The target is an esterase from the bacterial family Prevotellaceae.

Target sequence: MLLKEQKLVIDGRELRIAAHDGARALLIQPVDGHDISELPALLSWTQAHTQVPFAHVALPIQRWNDELTPWPAPPVFGKTPFGAGAAATLELITQRVVPAVCSALHLSSNLPVVTGGYSLAGLFALWAAYQTRFAAVAAASPSVWYPQWLDYAATHTPLTRVVYLSLGDRESRSRTPIMATVDSCMQRQRELFQAQGVTMNYETTAGNHFQDNGIRMVRGFVYALNNLQQLP

The site combines helix residues, including the target's His34 and Trp64, with several loops. One loop carries Phe77 to Thr80, another runs from Arg170 to Thr176, and a third holds Asn208, Phe210 and Gln211. The binder is an 80-residue minibinder that meets this surface with its first and third helices.

Starting binder: MSLEEVIEELNRILRELKRALDRWYDLKEAGAPESELEKAKAEVRRIAARMKKAVKEVAGDDELYDRYRWMVYEMLFEIE

Co-folded model of the target and the binder:
Amino acid sequence: MLLKEQKLVIDGRELRIAAHDGARALLIQPVDGHDISELPALLSWTQAHTQVPFAHVALPIQRWNDELTPWPAPPVFGKTPFGAGAAATLELITQRVVPAVCSALHLSSNLPVVTGGYSLAGLFALWAAYQTRFAAVAAASPSVWYPQWLDYAATHTPLTRVVYLSLGDRESRSRTPIMATVDSCMQRQRELFQAQGVTMNYETTAGNHFQDNGIRMVRGFVYALNNLQQLP
Amino acid sequence: MSLEEVIEELNRILRELKRALDRWYDLKEAGAPESELEKAKAEVRRIAARMKKAVKEVAGDDELYDRYRWMVYEMLFEIE
Repeated sequence: MLLKEQKLVIDGRELRIAAHDGARALLIQPVDGHDISELPALLSWTQAHTQVPFAHVALPIQRWNDELTPWPAPPVFGKTPFGAGAAATLELITQRVVPAVCSALHLSSNLPVVTGGYSLAGLFALWAAYQTRFAAVAAASPSVWYPQWLDYAATHTPLTRVVYLSLGDRESRSRTPIMATVDSCMQRQRELFQAQGVTMNYETTAGNHFQDNGIRMVRGFVYALNNLQQLP
Repeated sequence: MSLEEVIEELNRILRELKRALDRWYDLKEAGAPESELEKAKAEVRRIAARMKKAVKEVAGDDELYDRYRWMVYEMLFEIE
């Protein structure tokens, strides 16, 4: 199978699409410039580890701390606070990106959709799992320390029923106080998903928060694609 | 230099920094002599200094500046 690459502009965002002919799932990943630099490795490794044909869409995020978060919060480093733009981003994905990409690739608009991301984009993927029914979500090193996130997750039931989670084994060794809590936050998130009956895979990866973003995302997408293969 | 080219350069230096940090951890786990451990730490610090300089090219974008500075800040903490 050959991944065919193309670009599509939606709302001033240059989407990078890499797709097999006859893709059976759409993988939507919100990305920054660092994630974009890792796309070649991500695509190569994902393709090497699944037999499921897929289409991957890198959705560039313009205001990282605003577009991926569900409500405002103070900054955790530097001076840029978090905003409440996640709902608009989810609407962009479901109402604009998915239909346009399916049309451009000549695929059904009913194609299974997986969303996934790293760090704050991982938080976005988890939050999105509570808002709508994706075929799966893949959250690598998600920002589960986000203020009020676990309170929200404890009082809501996800619509998405298949979740991949991972965390680096040195991520709680952080000089940033809120990030030092991430191991306990992740343990709580996993307990909530278990109680909520979510089909979940959790993996520990080597390293700190700023290592191996691409391969960590590969693991999540491969899980989601291979889980999809077991559905009728 | 375009913003895209600056980000590509930052990401290249970040990969070098990650490799240098991994090398220090490998030496530490292997029980390498203190002189080798100090050389590896010095290499991490040298690459981090290059990154701190390069990050100034995005100082006009607060969010981008803070994210790359945060990466360097946390990676230097690991070798303290």

All structures and binding effects here are computed estimates that experiments would have to confirm. Each mutant is made from, and compared with, the template: the best design so far.

## Mutant 1: Leu21Asn

The binder's Leu21, in helix 1, only grazes the target's Asn208. With the Leu21Asn swap, predicted binding is improved, and this mutant becomes the template.

Asn21 makes equally little contact, while other helix 1 residues shift: Arg15 gains a hydrogen bond to the target's Ser37, and Asp22 loses one to the target's Gln211. A polar amide may suit this polar neighborhood better than leucine, but the contacts give no clear explanation.

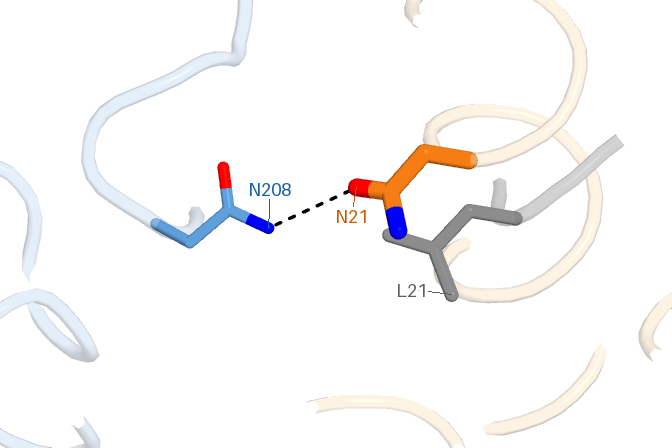
Leu21Asn beside the target's Asn208, with the old side chain in gray, the new one in orange and the target in blue. Throughout, dashed lines are the polar contacts of just the one model drawn; the text goes by what most predictions agree on, which may be fewer bonds.

## Mutant 2: Arg15His

Arg15His replaces the helix 1 arginine that now hydrogen-bonds to the target's Ser37. Predicted binding is unchanged, so the template stays.

His15 merely brushes the target's His34 and Glu38. The lost hydrogen bond probably contributes little, as is common where water competes for both partners.

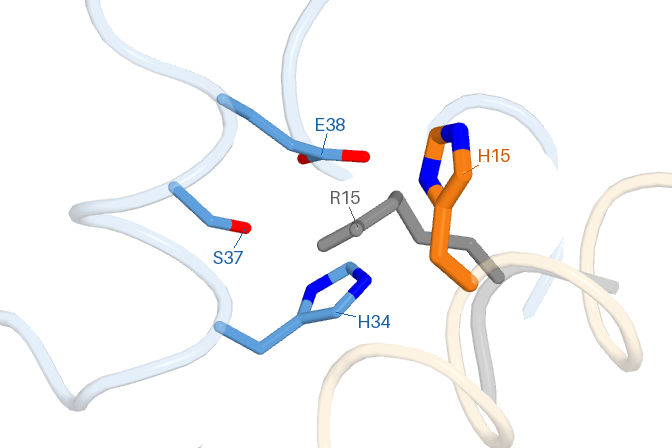
Arg15His with the target's His34, Ser37 and Glu38.

## Mutant 3: Tyr73Phe

In helix 3, the binder's Tyr73 rests against the target's Phe77 and Arg175. Tyr73Phe removes its hydroxyl group. Predicted affinity holds steady, and the swap is not kept.

Phe73 still meets the target's Phe77 but leaves Arg175, while the binder's Trp70 picks up contact with the target's His209. The hydroxyl appears dispensable.

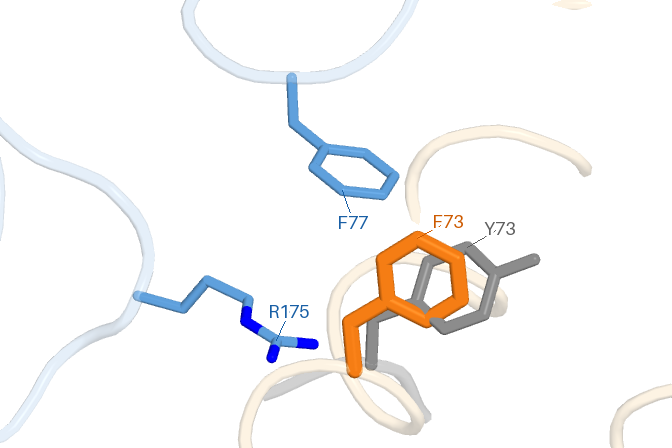
Tyr73Phe with the target's Phe77 and Arg175.

## Mutant 4: Glu29Lys

Glu29Lys reverses the charge of a helix 1 residue that lies just within reach of the target's Arg170. The modelled interface is about as good as before, leaving the template in place.

Lys29 has no lasting contact with the target. A long, flexible side chain at the rim can probably turn toward solvent and avoid the like charge.

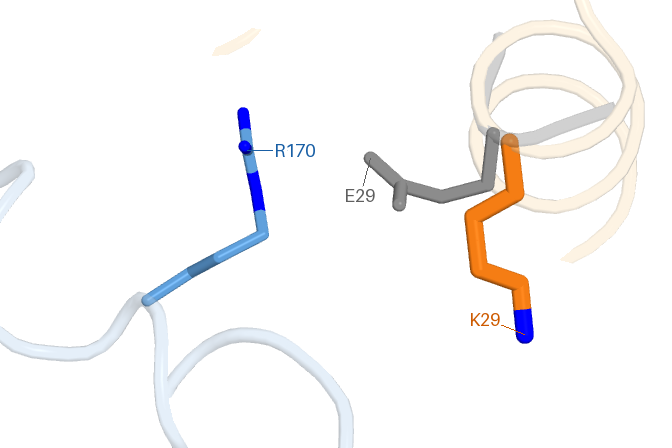
Glu29Lys near the target's Arg170.

## Mutant 5: Lys18Thr and Glu63Asp

Lys18Thr shortens a helix 1 residue lying against the target's His34 and Phe210. Glu63Asp shortens a helix 3 residue that contacts the target's Arg63, Trp64 and Thr80 and hydrogen-bonds to the backbone of Trp64 and Asn65. Predicted binding is stronger, and both swaps enter the template.

Thr18 settles against the target's Gln211, while Asp63 keeps only glancing contacts. The binder's Asp22 gains a salt bridge to the target's Arg170, and Asn11 a hydrogen bond to the target's His34. Shorter side chains may let the helices seat differently, though neither swap can be credited alone.

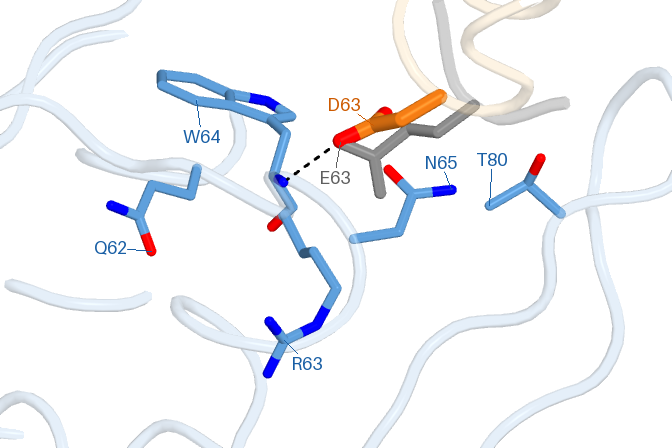
Glu63Asp with the target's Gln62, Arg63, Trp64, Asn65 and Thr80.

## Mutant 6: Thr18Lys, Asp22Ser and Glu78Gln

Thr18Lys restores lysine where threonine meets the target's Gln211. Asp22Ser replaces an acid that pairs with the target's Arg170 and hydrogen-bonds to Gln211. Glu78Gln neutralizes a helix 3 acid paired with the target's Arg173. Predicted affinity rises, and this mutant takes over as the template.

Lys18 returns to the target's His34 and Phe210, and Ser22 hardly reaches Gln211. Gln78 lies against the target's Arg173 and Asn208 and hydrogen-bonds to the Arg173 backbone. The binder's Asn21 now also hydrogen-bonds to Asn208. Well-placed neutral hydrogen bonds may be worth more here than exposed salt bridges, but the swaps' separate effects are unknown.

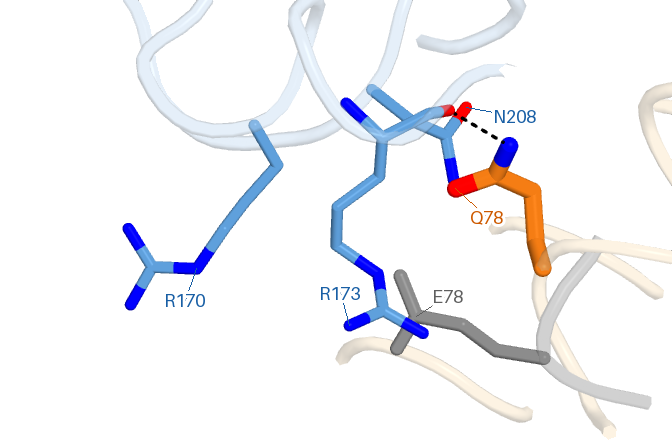
Glu78Gln with the target's Arg170, Arg173 and Asn208, the old binder overlaid on the new pose.

## Mutant 7: Leu14Val, Tyr25Gly and Phe77Tyr

In helix 1, Leu14Val trims a residue touching the target's His34, and Tyr25Gly removes a ring lying on the target's Arg170, Gly207 and Gln211. In helix 3, Phe77Tyr adds a hydroxyl to the binder's ring against the target's Arg173, Ser174 and Arg175. Predicted binding is essentially the same, and none of the swaps is carried forward.

Val14 still reaches His34, while Gly25 gives up nearly all contact. Tyr77 retains the ring's packing, and its backbone hydrogen-bonds to Arg173. Either these positions are tolerant or gains and losses cancel.

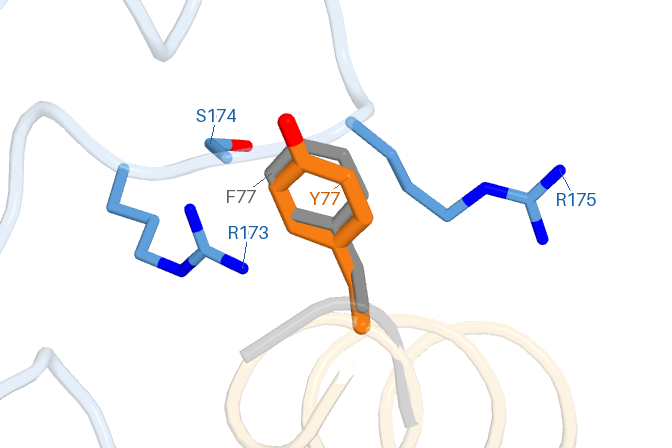
The binder's Phe77Tyr with the target's Arg173, Ser174 and Arg175.

## Mutant 8: Asn11Thr and Phe77Trp

Asn11Thr alters a helix 1 contact with the target's His34, while Phe77Trp enlarges the binder's ring on the target's Arg173 to Arg175. The pair leaves predicted binding unchanged, and the template stands.

Thr11 only skims the target's Gly33, His34 and Ser37. Trp77 covers the same residues as phenylalanine did, suggesting that this loop accepts different aromatic rings without rewarding extra size.

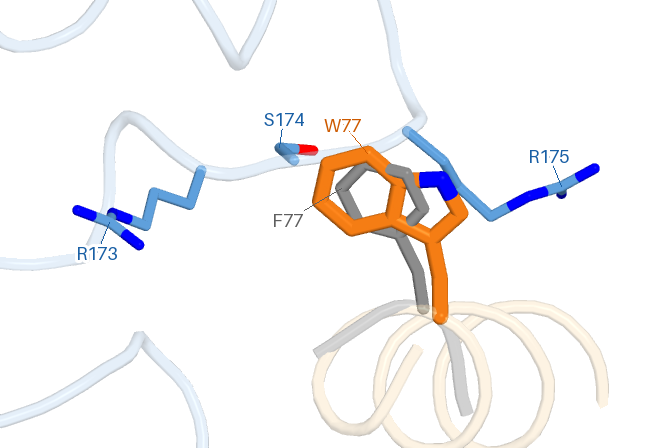
The binder's Phe77Trp with the target's Arg173, Ser174 and Arg175.

## Mutant 9: Tyr73Val

Tyr73Val removes the whole ring that contacts the target's Phe77 and Arg175. Predicted affinity neither rises nor falls appreciably, so tyrosine stays.

Like phenylalanine before it, valine keeps the contact with the target's Phe77 and loses Arg175. A modest hydrophobic side chain seems sufficient here.

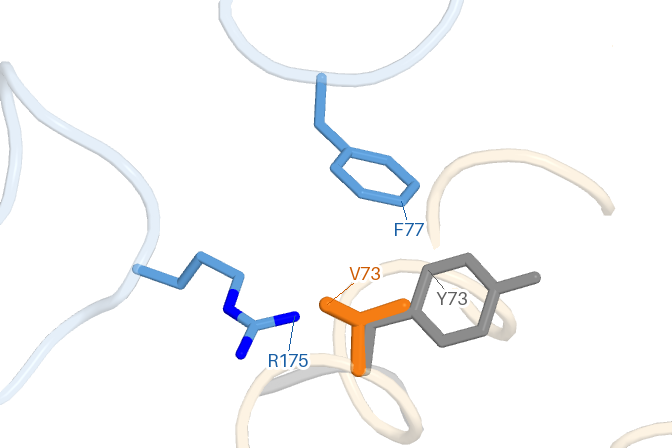
Tyr73Val with the target's Phe77 and Arg175.

## Mutant 10: Asn21Phe, Met75Tyr and Gln78Trp

Asn21Phe replaces the binder's hydrogen-bond partner for the target's Asn208. Met75Tyr changes a helix 3 residue resting on the target's Phe210, and Gln78Trp replaces the amide bonded to the target's Arg173 backbone. The modelled interface deteriorates sharply, and the mutant is dropped.

Phe21 lies against Asn208 and Gln211 without the hydrogen bond. Tyr75 bonds to the Phe210 backbone, and Trp78 spreads over Arg170, Arg173 and Asn208 while still bonding to Arg173. These plentiful contacts do not explain the loss. The bulky rings may crowd the target's loops or cover polar groups, but no single swap can be blamed.

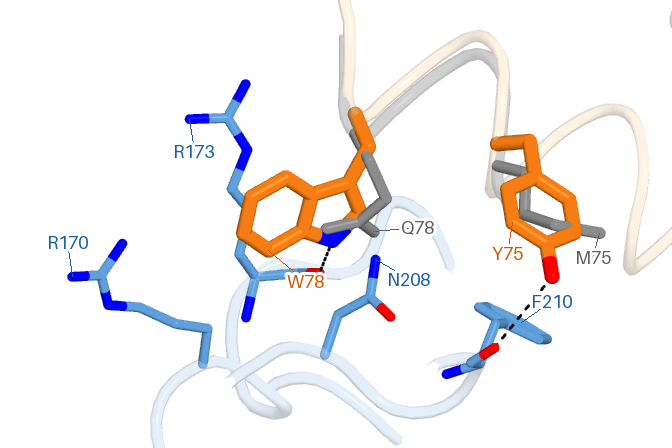
Gln78Trp and Met75Tyr with the target's Arg170, Arg173, Asn208 and Phe210.

## Mutant 11: Asp63Gly

The binder's Asp63 sits loosely beside the target's Gln62 to Asn65 and Thr80. With Asp63Gly, predicted binding stays level, and the template is retained.

Gly63 makes only faint contact with Thr80. Since the side chain can go without evident cost, aspartate probably supplies little direct attraction.

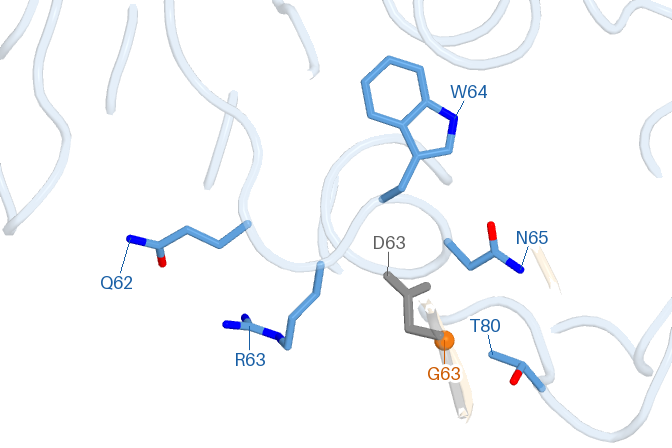
The binder's Asp63Gly with the target's Gln62, Arg63, Trp64, Asn65 and Thr80.

## Mutant 12: Asn11Leu, Glu29Leu and Met71Tyr

Asn11Leu changes the residue beside the target's His34, and Glu29Leu removes an acid that in this template forms a salt bridge with the target's Arg170. Met71Tyr puts a ring where helix 3 meets the target's Phe210. Predicted binding is weaker, so the swaps are set aside.

Leu11 contacts the target's Gly33 and His34, Leu29 finds no stable partner, and Tyr71 stays on Phe210. The lost salt bridge could matter, although lysine was tolerated at 29 in an earlier template. A rigid tyrosine might also fit Phe210 less well than flexible methionine.

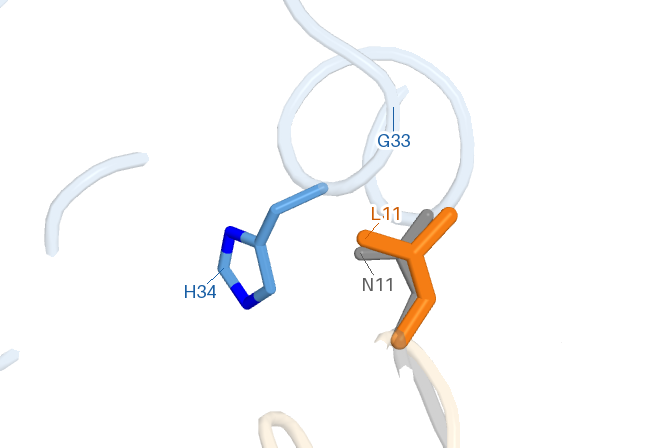
Asn11Leu with the target's Gly33 and His34.

## Mutant 13: Phe77Met and Gln78Glu

Phe77Met removes the binder's ring from the target's Arg173 to Arg175. Gln78Glu restores the acid where glutamine contacts the target's Asn208 and bonds to the Arg173 backbone. Predicted affinity falls, and the template is kept.

Met77 engages only Arg175, and Glu78 only Asn208, so both let go of Arg173. Methionine lacks a flat ring face, and glutamate cannot donate a hydrogen bond as glutamine can. Either change could account for the decline.

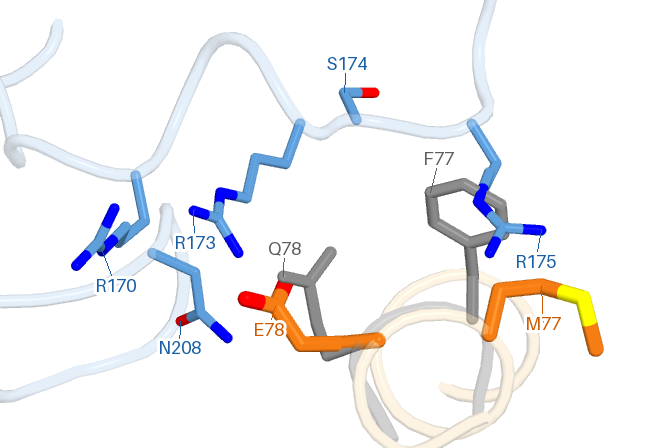
The binder's Gln78Glu and Phe77Met with the target's Arg170, Arg173, Ser174, Arg175 and Asn208.

## Mutant 14: Arg67Leu and Glu74Asn

Arg67Leu replaces a helix 3 residue that pairs with the target's Asp32 and leans on Trp64. Glu74Asn shortens and neutralizes an acid that hydrogen-bonds to the target's Ser174 and Thr176 and to the backbone of Arg175 and Thr176. Predicted binding is greatly reduced, and neither swap is adopted.

Leu67 loses steady contact altogether. Asn74 keeps bonds to Ser174 and the Arg175 backbone but none to Thr176. The loss of the salt bridge and the thinner hydrogen-bond network may both contribute.

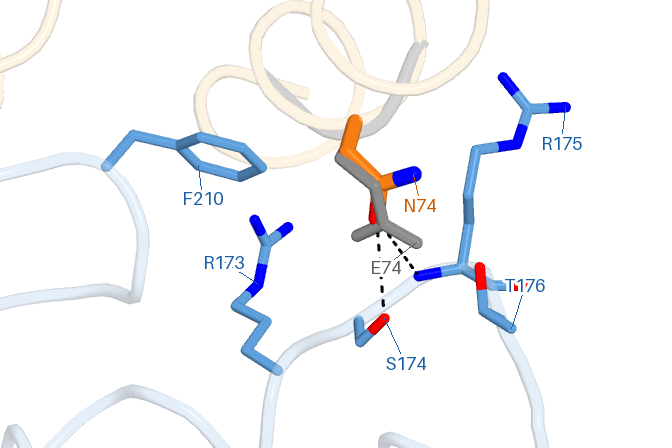
Glu74Asn with the target's Arg173, Ser174, Arg175, Thr176 and Phe210.

## Mutant 15: Glu74Pro

Glu74Pro alone replaces the glutamate that bonds to the target's Ser174 to Thr176 and touches Phe210. Predicted binding is much weaker, and the template stays.

Pro74 retains only the Phe210 contact, and the binder's Trp70 also loses its hydrogen bond to the target's Thr176. This points to Glu74 as an anchor, although proline can also distort a helix, so the lost bonds may not be the whole cause.

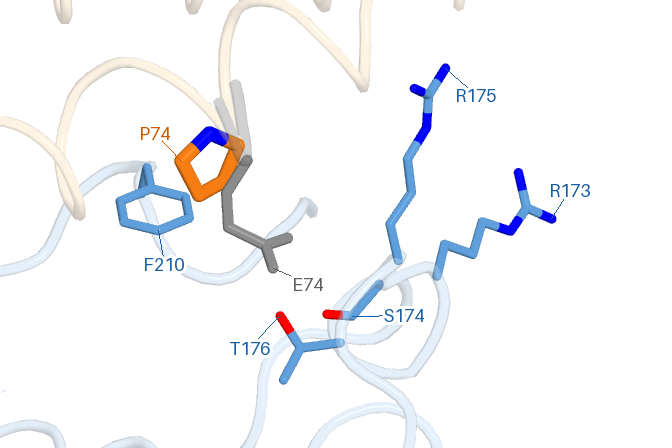
Glu74Pro with the target's Arg173, Ser174, Arg175, Thr176 and Phe210.

## The resulting design

The best design is mutant 6, which differs from the start by Leu21Asn, Asp22Ser, Glu63Asp and Glu78Gln. Its predicted binding is far stronger than the starting binder's, and its interface is modelled with confidence.

Final binder: MSLEEVIEELNRILRELKRANSRWYDLKEAGAPESELEKAKAEVRRIAARMKKAVKEVAGDDDLYDRYRWMVYEMLFQIE

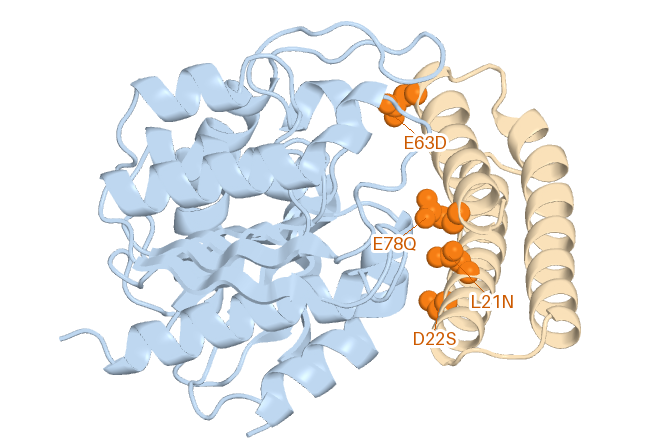
The final complex, with the target in pale blue, the binder in pale orange and the side chains that differ from the start as orange spheres.

## What this target wants

The predictions favor an interface centered on the binder's helix 3, with glutamate at 74 bonding into the target's Ser174 to Thr176 loop. Around it, the binder's Trp70, Met71 and Met75 cover the target's Phe210, Arg67 pairs with the target's Asp32, and Asp62 and Asp66 engage the target's Lys79 and Thr80. These supporting residues were never varied alone, so their importance is inferred mainly from their contacts.

The models also favor asparagine at binder position 21, beside the target's Asn208. With less certainty, they favor an aromatic ring at 77 and glutamine at 78, both against the target's Arg173. Binder positions 15, 63 and 73 appear more forgiving.

The changes to avoid, by these predictions, are proline at 74, replacing Arg67 and Glu74 together, and crowding positions 21, 75 and 78 with large rings. Extra contacts alone do not ensure stronger predicted binding at this site.